# Changing a nanobody at the surface of zebrafish canopy-1

A phenylalanine in a loop of Protein canopy-1, from Danio rerio, offers a binder both an aromatic ring to pack against and a stretch of backbone for hydrogen bonding. The binder here is a 122-residue nanobody that starts out using both.

Target sequence: KKDEALYCSACMAIADEINYSISQTDPKKMIHVGGFRLKPDGSLTDKKVPLARSETYLTELLEEVCKSMSDYALYENPDTKEKSYKRFAPRDNDGGNFPDFKNFKFDGPESSSALKFACESIVEELEDDIISLFASDSDHVAKTLCSEVSDHCKSSVFQHSEL

Starting nanobody: EVQLLESGGGEVQPGGSLRLSCAASGFLVSDYQMSWYRQAPGKQREWVSVISAGGNTAYAESVKGRFTISRDNAKNTLYLQMSSLRAEDTAVYYCTSDQYDLEVGPKAVKYWGQGTLVTVKP

The predicted pose of the binder on its target:
Amino acid sequence: KKDEALYCSACMAIADEINYSISQTDPKKMIHVGGFRLKPDGSLTDKKVPLARSETYLTELLEEVCKSMSDYALYENPDTKEKSYKRFAPRDNDGGNFPDFKNFKFDGPESSSALKFACESIVEELEDDIISLFASDSDHVAKTLCSEVSDHCKSSVFQHSEL
Amino acid sequence: EVQLLESGGGEVQPGGSLRLSCAASGFLVSDYQMSWYRQAPGKQREWVSVISAGGNTAYAESVKGRFTISRDNAKNTLYLQMSSLRAEDTAVYYCTSDQYDLEVGPKAVKYWGQGTLVTVKP
Repeated sequence: KKDEALYCSACMAIADEINYSISQTDPKKMIHVGGFRLKPDGSLTDKKVPLARSETYLTELLEEVCKSMSDYALYENPDTKEKSYKRFAPRDNDGGNFPDFKNFKFDGPESSSALKFACESIVEELEDDIISLFASDSDHVAKTLCSEVSDHCKSSVFQHSEL
Repeated sequence: EVQLLESGGGEVQPGGSLRLSCAASGFLVSDYQMSWYRQAPGKQREWVSVISAGGNTAYAESVKGRFTISRDNAKNTLYLQMSSLRAEDTAVYYCTSDQYDLEVGPKAVKYWGQGTLVTVKP
């Protein structure tokens, strides 16, 4: 029986980490994906996609994404007491804000290692879906992956963000 | 076999500094989240600091700005540099590593060293 908070957090973290990695690439950088074929006029067919949306790039990201779970820790919402895993480590473009560690729980059995295990399970289960969603530049990838393609998150997790 | 061996504890005057070491074997410190905990007499064990596999750090509010967690991957050793020490920092300090045990399943196994005593004289 899966821990719903753990697996929902892991699924959302996968989507967030991949989105971040894509945001760090040159959006103008393209890669050829067509095979060699001649048109009737003797010219070559030429298909290009953004590098960050290529199957090769996304596959390589997925091989490493679960190492990033080490930057997460259990967080307890001070008002609702609901638990989830959130990044305690800032990103380069977070505006220089330091995280408030008060509500993070580093002292229990629910650790980043459990999040990494859940991450690896989800990647194994959903790799093709993840690649397809990011290659197509779909909107709301976290919602689609985590509450529609899979049931790791309840749909209610996303309802307020759409308002 | 996973082992964690702390050293560097001792007696120090208030305002002084100490550097604790944790030599790890059976795993690479760069592959796992590593932490320091401490336990003062008669109190619950409390988290002090963490370093992620990628080198990102966090600190308990009570030690922020005075303690620095670090590691040396070539020596496979975790460190805690403590400065501006206070009497309330007196405790046994423990090095930990969170890992999976395949036989236990998805729950993490937290490995602990035996601890090293830090005493800040009043």

Numbering runs sequentially along each chain and follows no antibody scheme. Every structure is computed, and every statement about binding is drawn from those models, with no measurement behind it.

That phenylalanine is target Phe106. Binder Trp47 and Val50 rest against it, while binder Tyr37 hydrogen-bonds to its backbone. Of the nanobody's binding loops, CDR1 reaches target Ser70 and Ser112, CDR2 meets target Asp71, Phe88 and Phe101, and CDR3 lies along the target helix bearing Ser113 and Phe117. Each step alters the current lead, the best design so far.

## Step 1: Tyr32Ala/Asn56His

With Tyr32Ala/Asn56His, predicted binding is weaker. Beforehand, Tyr32 in CDR1 only grazes target Ser70, while Asn56 in CDR2 hydrogen-bonds to target Asp71 and lies against Ala89. The variant cannot be placed reliably on the target, and the two changes cannot be separated here. The starting design remains the lead.

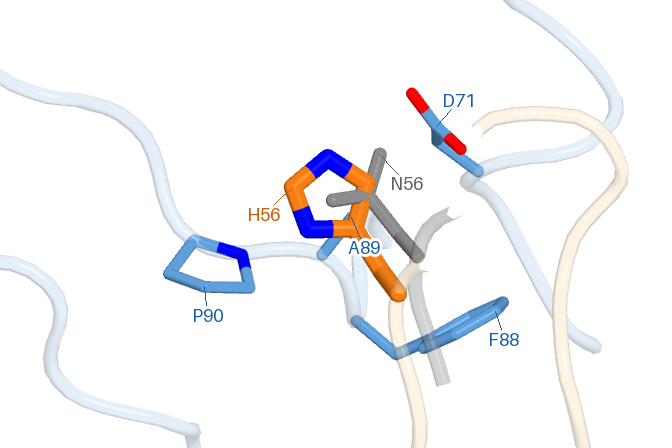
Asn56His is shown with the old side chain in gray, the new one in orange, and target Asp71, Phe88, Ala89 and Pro90 in blue. Here and below, any dashes link polar atoms that lie close in one sampled model; the text counts only contacts that most of the models share.

## Step 2: Gln99Leu

Gln99Leu is predicted to be helpful and joins the current lead. This CDR3 position skims target Ser113 whether its side chain is polar or hydrophobic. Elsewhere, binder Gln33 trades a hydrogen bond with target Ser112 for one with the backbone of target Tyr72, and binder Tyr100 leaves target Lys116. These shifts do not clearly explain the gain.

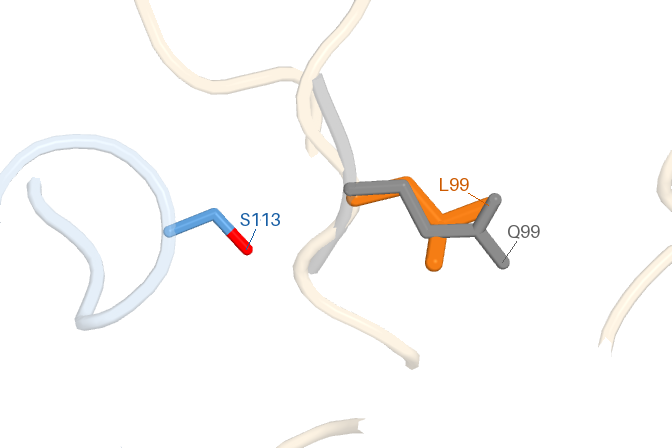
Gln99Leu is shown beside target Ser113.

## Step 3: Asn56His/Ala108Pro

Asn56His/Ala108Pro leaves predicted binding essentially unchanged and is not kept. Histidine, which can donate and accept hydrogen bonds, reproduces the asparagine's contacts with target Asp71 and Ala89. In CDR3, proline keeps the alanine's contact with target Ser113 and adds Ala114. Tolerance of histidine suggests that Tyr32Ala is the problem in step 1, though it is not tested alone.

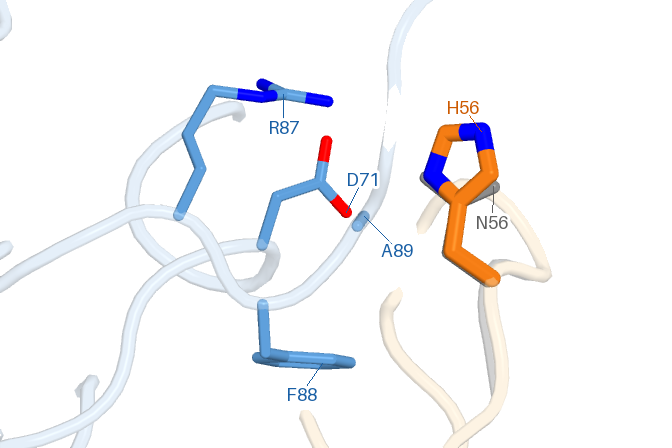
Asn56His appears with target Asp71, Arg87, Phe88 and Ala89.

## Step 4: Ala108Pro

By itself, Ala108Pro is predicted to be harmless but no better, so the lead stands. The proline ring again extends the contact from target Ser113 to Ala114. Covering a little more of this helix apparently adds little.

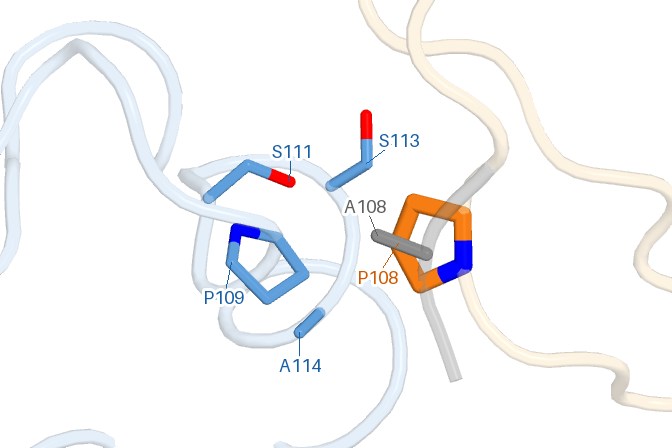
Ala108Pro is drawn among target Pro109, Ser111, Ser113 and Ala114.

## Step 5: Gln33Trp/Ala108Pro

Predicted binding stays about level with Gln33Trp/Ala108Pro, and the pair is set aside. Gln33 in CDR1 hydrogen-bonds to the target backbone at Ser70 and Tyr72. Tryptophan keeps the Ser70 bond, bonds to target Ser112, and spreads over target Ala73, Phe88 and Phe106. However, binder Tyr37 loses its bond to target Phe106, binder Val50 leaves target Phe88, and the new proline makes only glancing contact. The gains and losses may cancel.

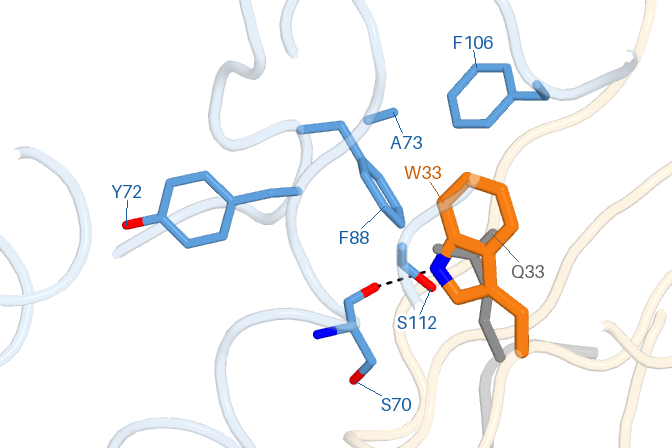
Gln33Trp is shown with target Ser70, Tyr72, Ala73, Phe88, Phe106 and Ser112.

## Step 6: Tyr100Asn

Tyr100Asn sharply reduces predicted binding and is discarded. In the lead, this CDR3 tyrosine lies against target Ser113 and Phe117; with asparagine, no trustworthy arrangement of the complex emerges. A short polar amide is probably a poor partner for the hydrophobic ring on this helix.

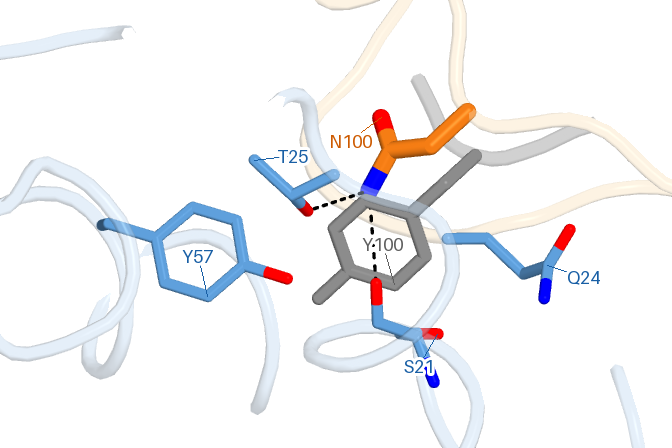
Tyr100Asn is shown near target Ser21, Gln24, Thr25 and Tyr57, with the old binder overlaid on the new pose.

## Step 7: Gln33Trp/Pro106Gly

Gln33Trp/Pro106Gly is predicted to be very harmful, and the lead is retained. Before the changes, binder Gln33 bonds to the target backbone and Pro106 in CDR3 rests on target Phe117. Afterwards, the nanobody's position is uncertain. Since tryptophan is tolerated in step 5, suspicion falls on the glycine, which removes a ring and frees the backbone, or on the combination.

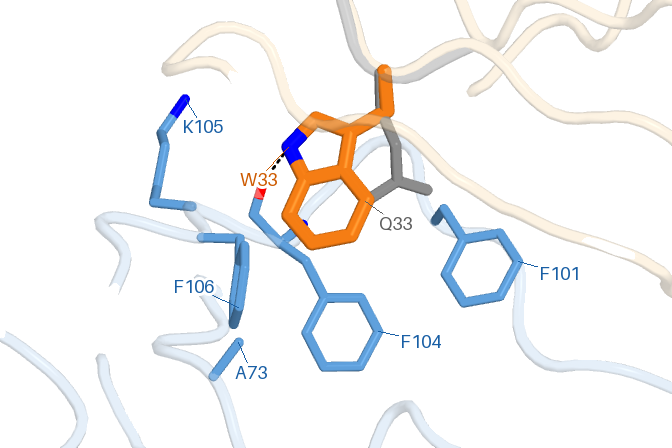
Gln33Trp is shown near target Ala73, Phe101, Phe104 and Phe106, with the old binder overlaid on the new pose.

## Step 8: Gln33Arg/Asn56His

Gln33Arg/Asn56His gives weaker predicted binding and is dropped. Arginine keeps the glutamine's bond to the backbone of target Tyr72 but loses the one at Ser70, while histidine still bonds to target Asp71. In CDR3, Asp98 loses its backbone bond to target Ser113, and Tyr100 shifts from target Phe117 to Lys116. Given step 3, the long, charged arginine is the likelier cause, although this pair does not isolate it.

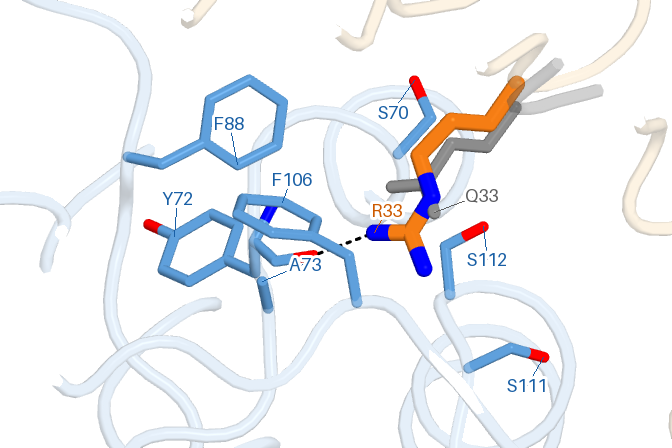
Gln33Arg appears with target residues including Ser70, Tyr72, Phe88, Phe106 and Ser112.

## Step 9: Asn56Val

Asn56Val makes little difference to predicted binding, so asparagine stays. Valine gives up the hydrogen bond to target Asp71, keeps contact with target Ala89 and adds Phe88. Binder Gln33 and Asp98 also gain hydrogen bonds around target Ser112. The bond from position 56 seems replaceable, perhaps because these new contacts compensate.

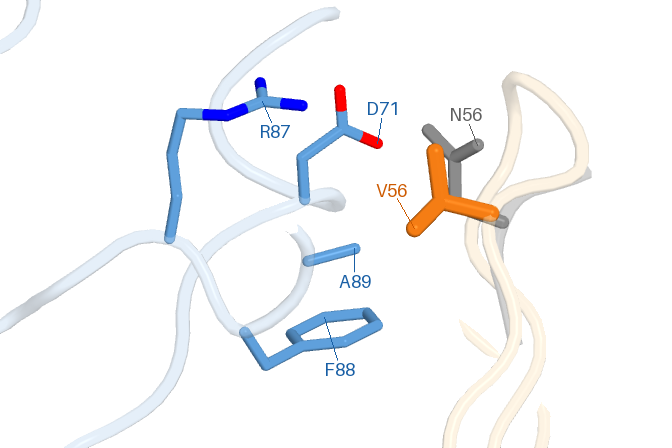
Asn56Val is drawn beside target Asp71, Arg87, Phe88 and Ala89.

## Step 10: Tyr100Ile

Predicted binding is stronger with Tyr100Ile, which joins Gln99Leu in the current lead. Tyrosine touches target Ser113 and Phe117, whereas isoleucine in this model touches only Ser113, so the contacts alone do not explain the gain. Read alongside step 6, the result suggests that a compact hydrophobic side chain suits this position and that being smaller is not enough.

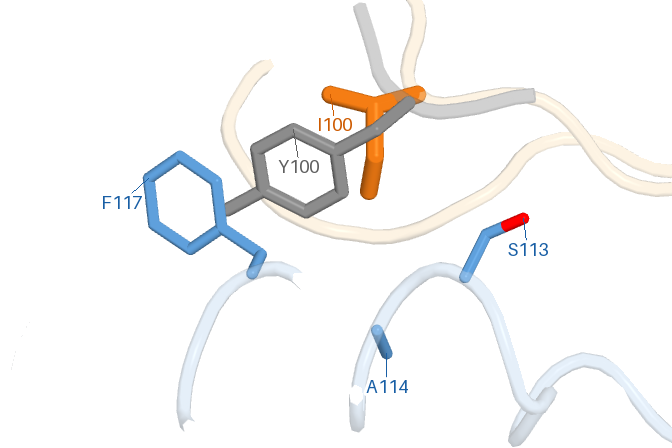
Tyr100Ile is shown with target Ser113, Ala114 and Phe117.

## Step 11: Ser52Asn/Lys110Trp

Ser52Asn/Lys110Trp makes predicted binding much weaker and is rejected. In the lead, Ser52 in CDR2 fits against target Ser70 and hydrogen-bonds to Asp71, while Lys110 in CDR3 bonds to the backbone of target Phe106. The variant has no dependable docking geometry. Either bulkier side chain could crowd its site or break a hydrogen bond.

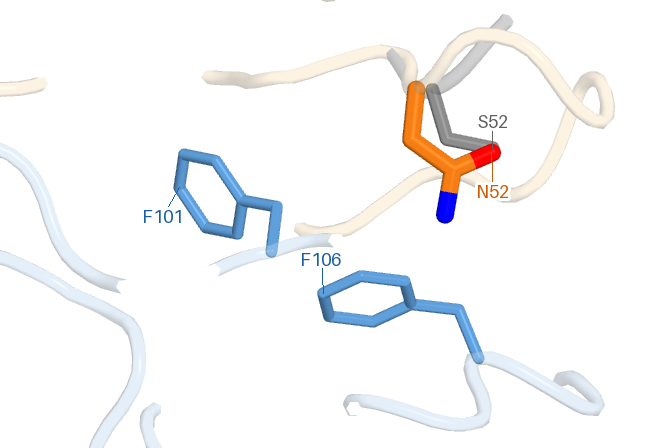
Ser52Asn is shown near target Phe101 and Phe106, with the old binder overlaid on the new pose.

## Step 12: Ala58Leu

With Ala58Leu, predicted binding is about the same, and the change is not adopted. This CDR2 alanine already meets target Phe88 and Phe101, and leucine reaches target Phe106 as well. The aromatic patch seems to have room for a larger hydrophobic group without rewarding it.

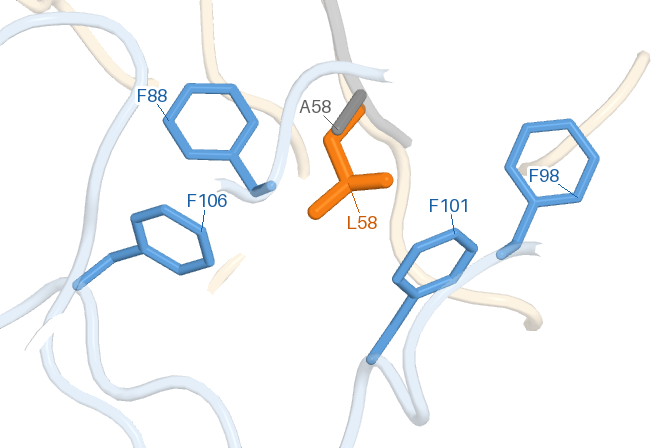
Ala58Leu appears among target Phe88, Phe98, Phe101 and Phe106.

## Step 13: Pro106Gly

Pro106Gly alone is predicted to be harmful, so proline stays. Its ring sits against target Phe117, which glycine only brushes, and new contacts from binder Asp98 and Lys110 do not make up the difference. Lost packing and a more flexible loop are both plausible causes. The drop is smaller than in step 7, where the lead differs and Gln33Trp is also present.

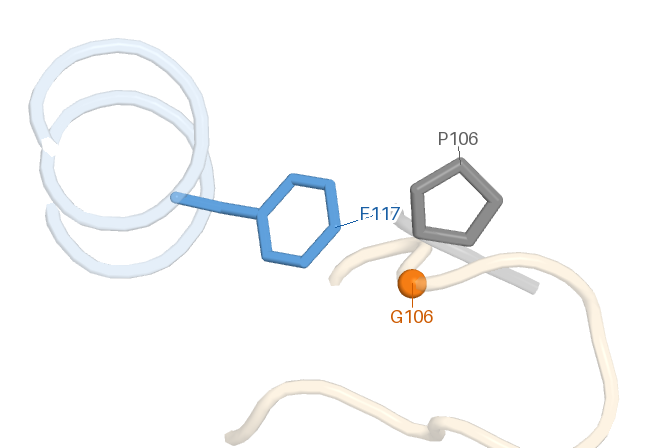
Pro106Gly is shown beside target Phe117.

## Step 14: Thr57Phe

Thr57Phe greatly reduces predicted binding and is not carried forward. This CDR2 threonine hardly reaches target Phe88, and the variant cannot be docked with confidence, so the contacts offer little explanation. A large ring might disturb the conformation that presents neighbouring binder residues Asn56 and Ala58.

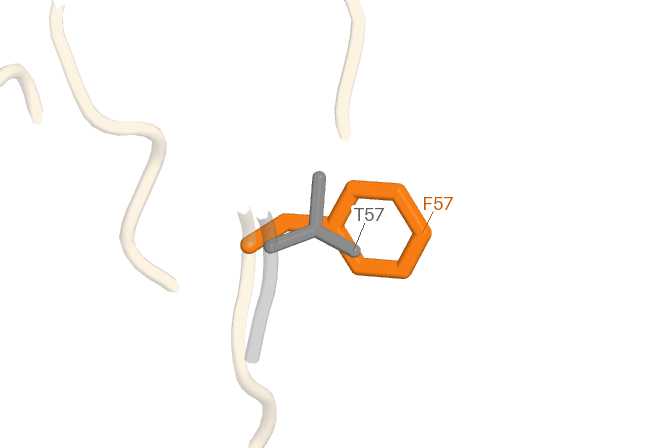
Thr57Phe is shown with no target residue near enough to draw.

## Step 15: Gly54Leu/Lys110Thr

Gly54Leu/Lys110Thr greatly improves predicted binding, and both changes enter the current lead. Gly54 in CDR2 has no steady contact, whereas leucine lies against Lys67 and Ser68 on a target helix, possibly using the hydrocarbon part of the lysine. At binder position 110, the shorter threonine bonds to the target backbone at Gly108 instead of Phe106.

Binder Tyr37 also moves its hydrogen bond from target Phe106 to Asp107, binder Asp98 gains contact with that same aspartate, and binder Gln33 regains its bond to target Ser112. Added packing and a better fit along the target loop may both contribute, but neither change can be credited alone.

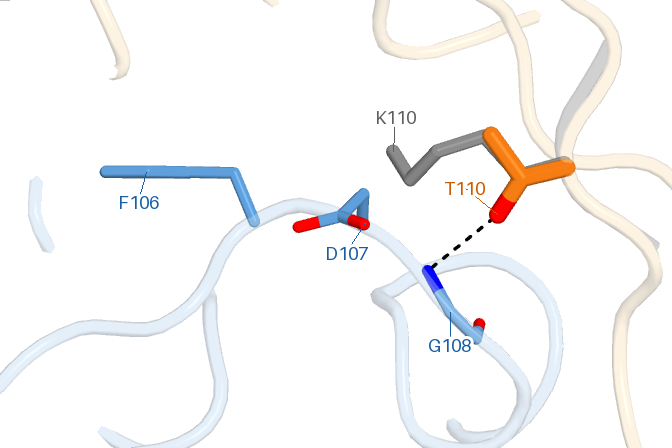
Lys110Thr is drawn with target Phe106, Asp107 and Gly108.

## Step 16: Ile100Tyr

The reversal Ile100Tyr weakens predicted binding, so isoleucine remains. In this lead it touches both target Ser113 and Phe117, while tyrosine keeps only Phe117. Binder Pro106 also loses contact with that ring, and binder Ala108 loses its backbone bond with target Pro109. The larger side chain may displace the rest of CDR3, and the preference agrees with step 10.

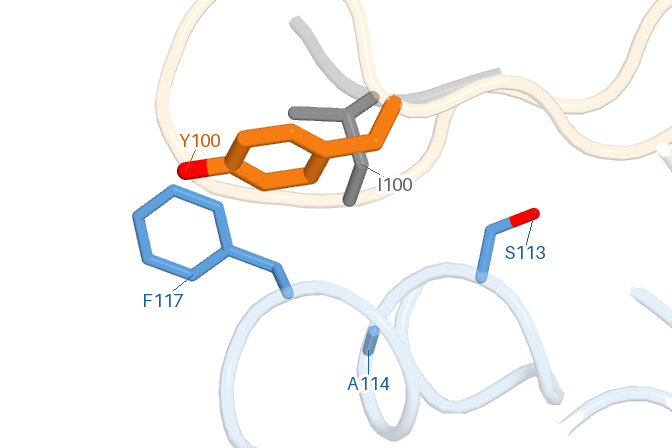
Ile100Tyr appears with target Ser113, Ala114 and Phe117.

## The final design and what the target wants

The best design carries Gly54Leu/Gln99Leu/Tyr100Ile/Lys110Thr. Its predicted binding is much stronger than that of the starting nanobody, and its interface is modelled with confidence.

Final sequence: EVQLLESGGGEVQPGGSLRLSCAASGFLVSDYQMSWYRQAPGKQREWVSVISALGNTAYAESVKGRFTISRDNAKNTLYLQMSSLRAEDTAVYYCTSDLIDLEVGPKAVTYWGQGTLVTVKP

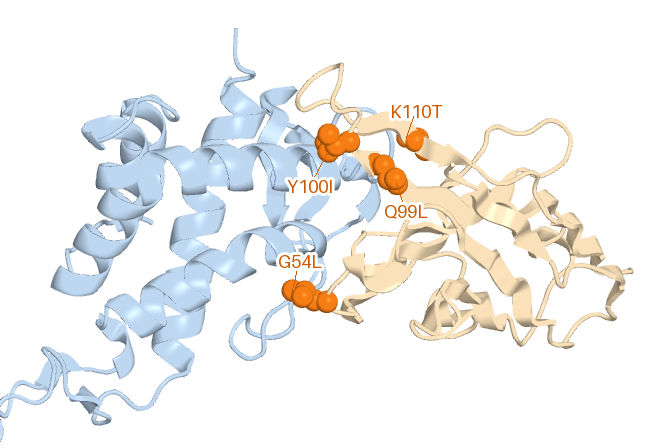
The whole final complex shows the target in pale blue and the binder in pale orange, with side chains that differ from the start as orange spheres.

The predictions favor hydrophobic cover for target Phe88, Phe101 and Phe106, supplied by binder Trp47, Val50 and Ala58. Beside that patch, binder Gln33, Ser52 and Asn56 provide hydrogen bonds to the target stretch from Ser70 to Tyr72, although position 56 also accepts valine and, with Ala108Pro, histidine.

Against target Ser113 and Phe117, the models favor compact hydrophobic side chains: isoleucine at binder position 100 and proline at 106. Leucine is preferred at binder position 99 for unclear reasons. They also favor, as a pair, a hydrophobic binder Leu54 reaching target Lys67 and a short, polar binder Thr110 bonding to the target loop, where binder Tyr37 and Asp98 also attach.

The predictions argue against asparagine at binder position 100, glycine at 106 and phenylalanine at 57, and against the pairs Tyr32Ala/Asn56His, Gln33Arg/Asn56His and Ser52Asn/Lys110Trp. Extra contact alone is a poor guide, since the variants that enlarge the footprint at binder positions 33, 58 or 108 bring no predicted gain.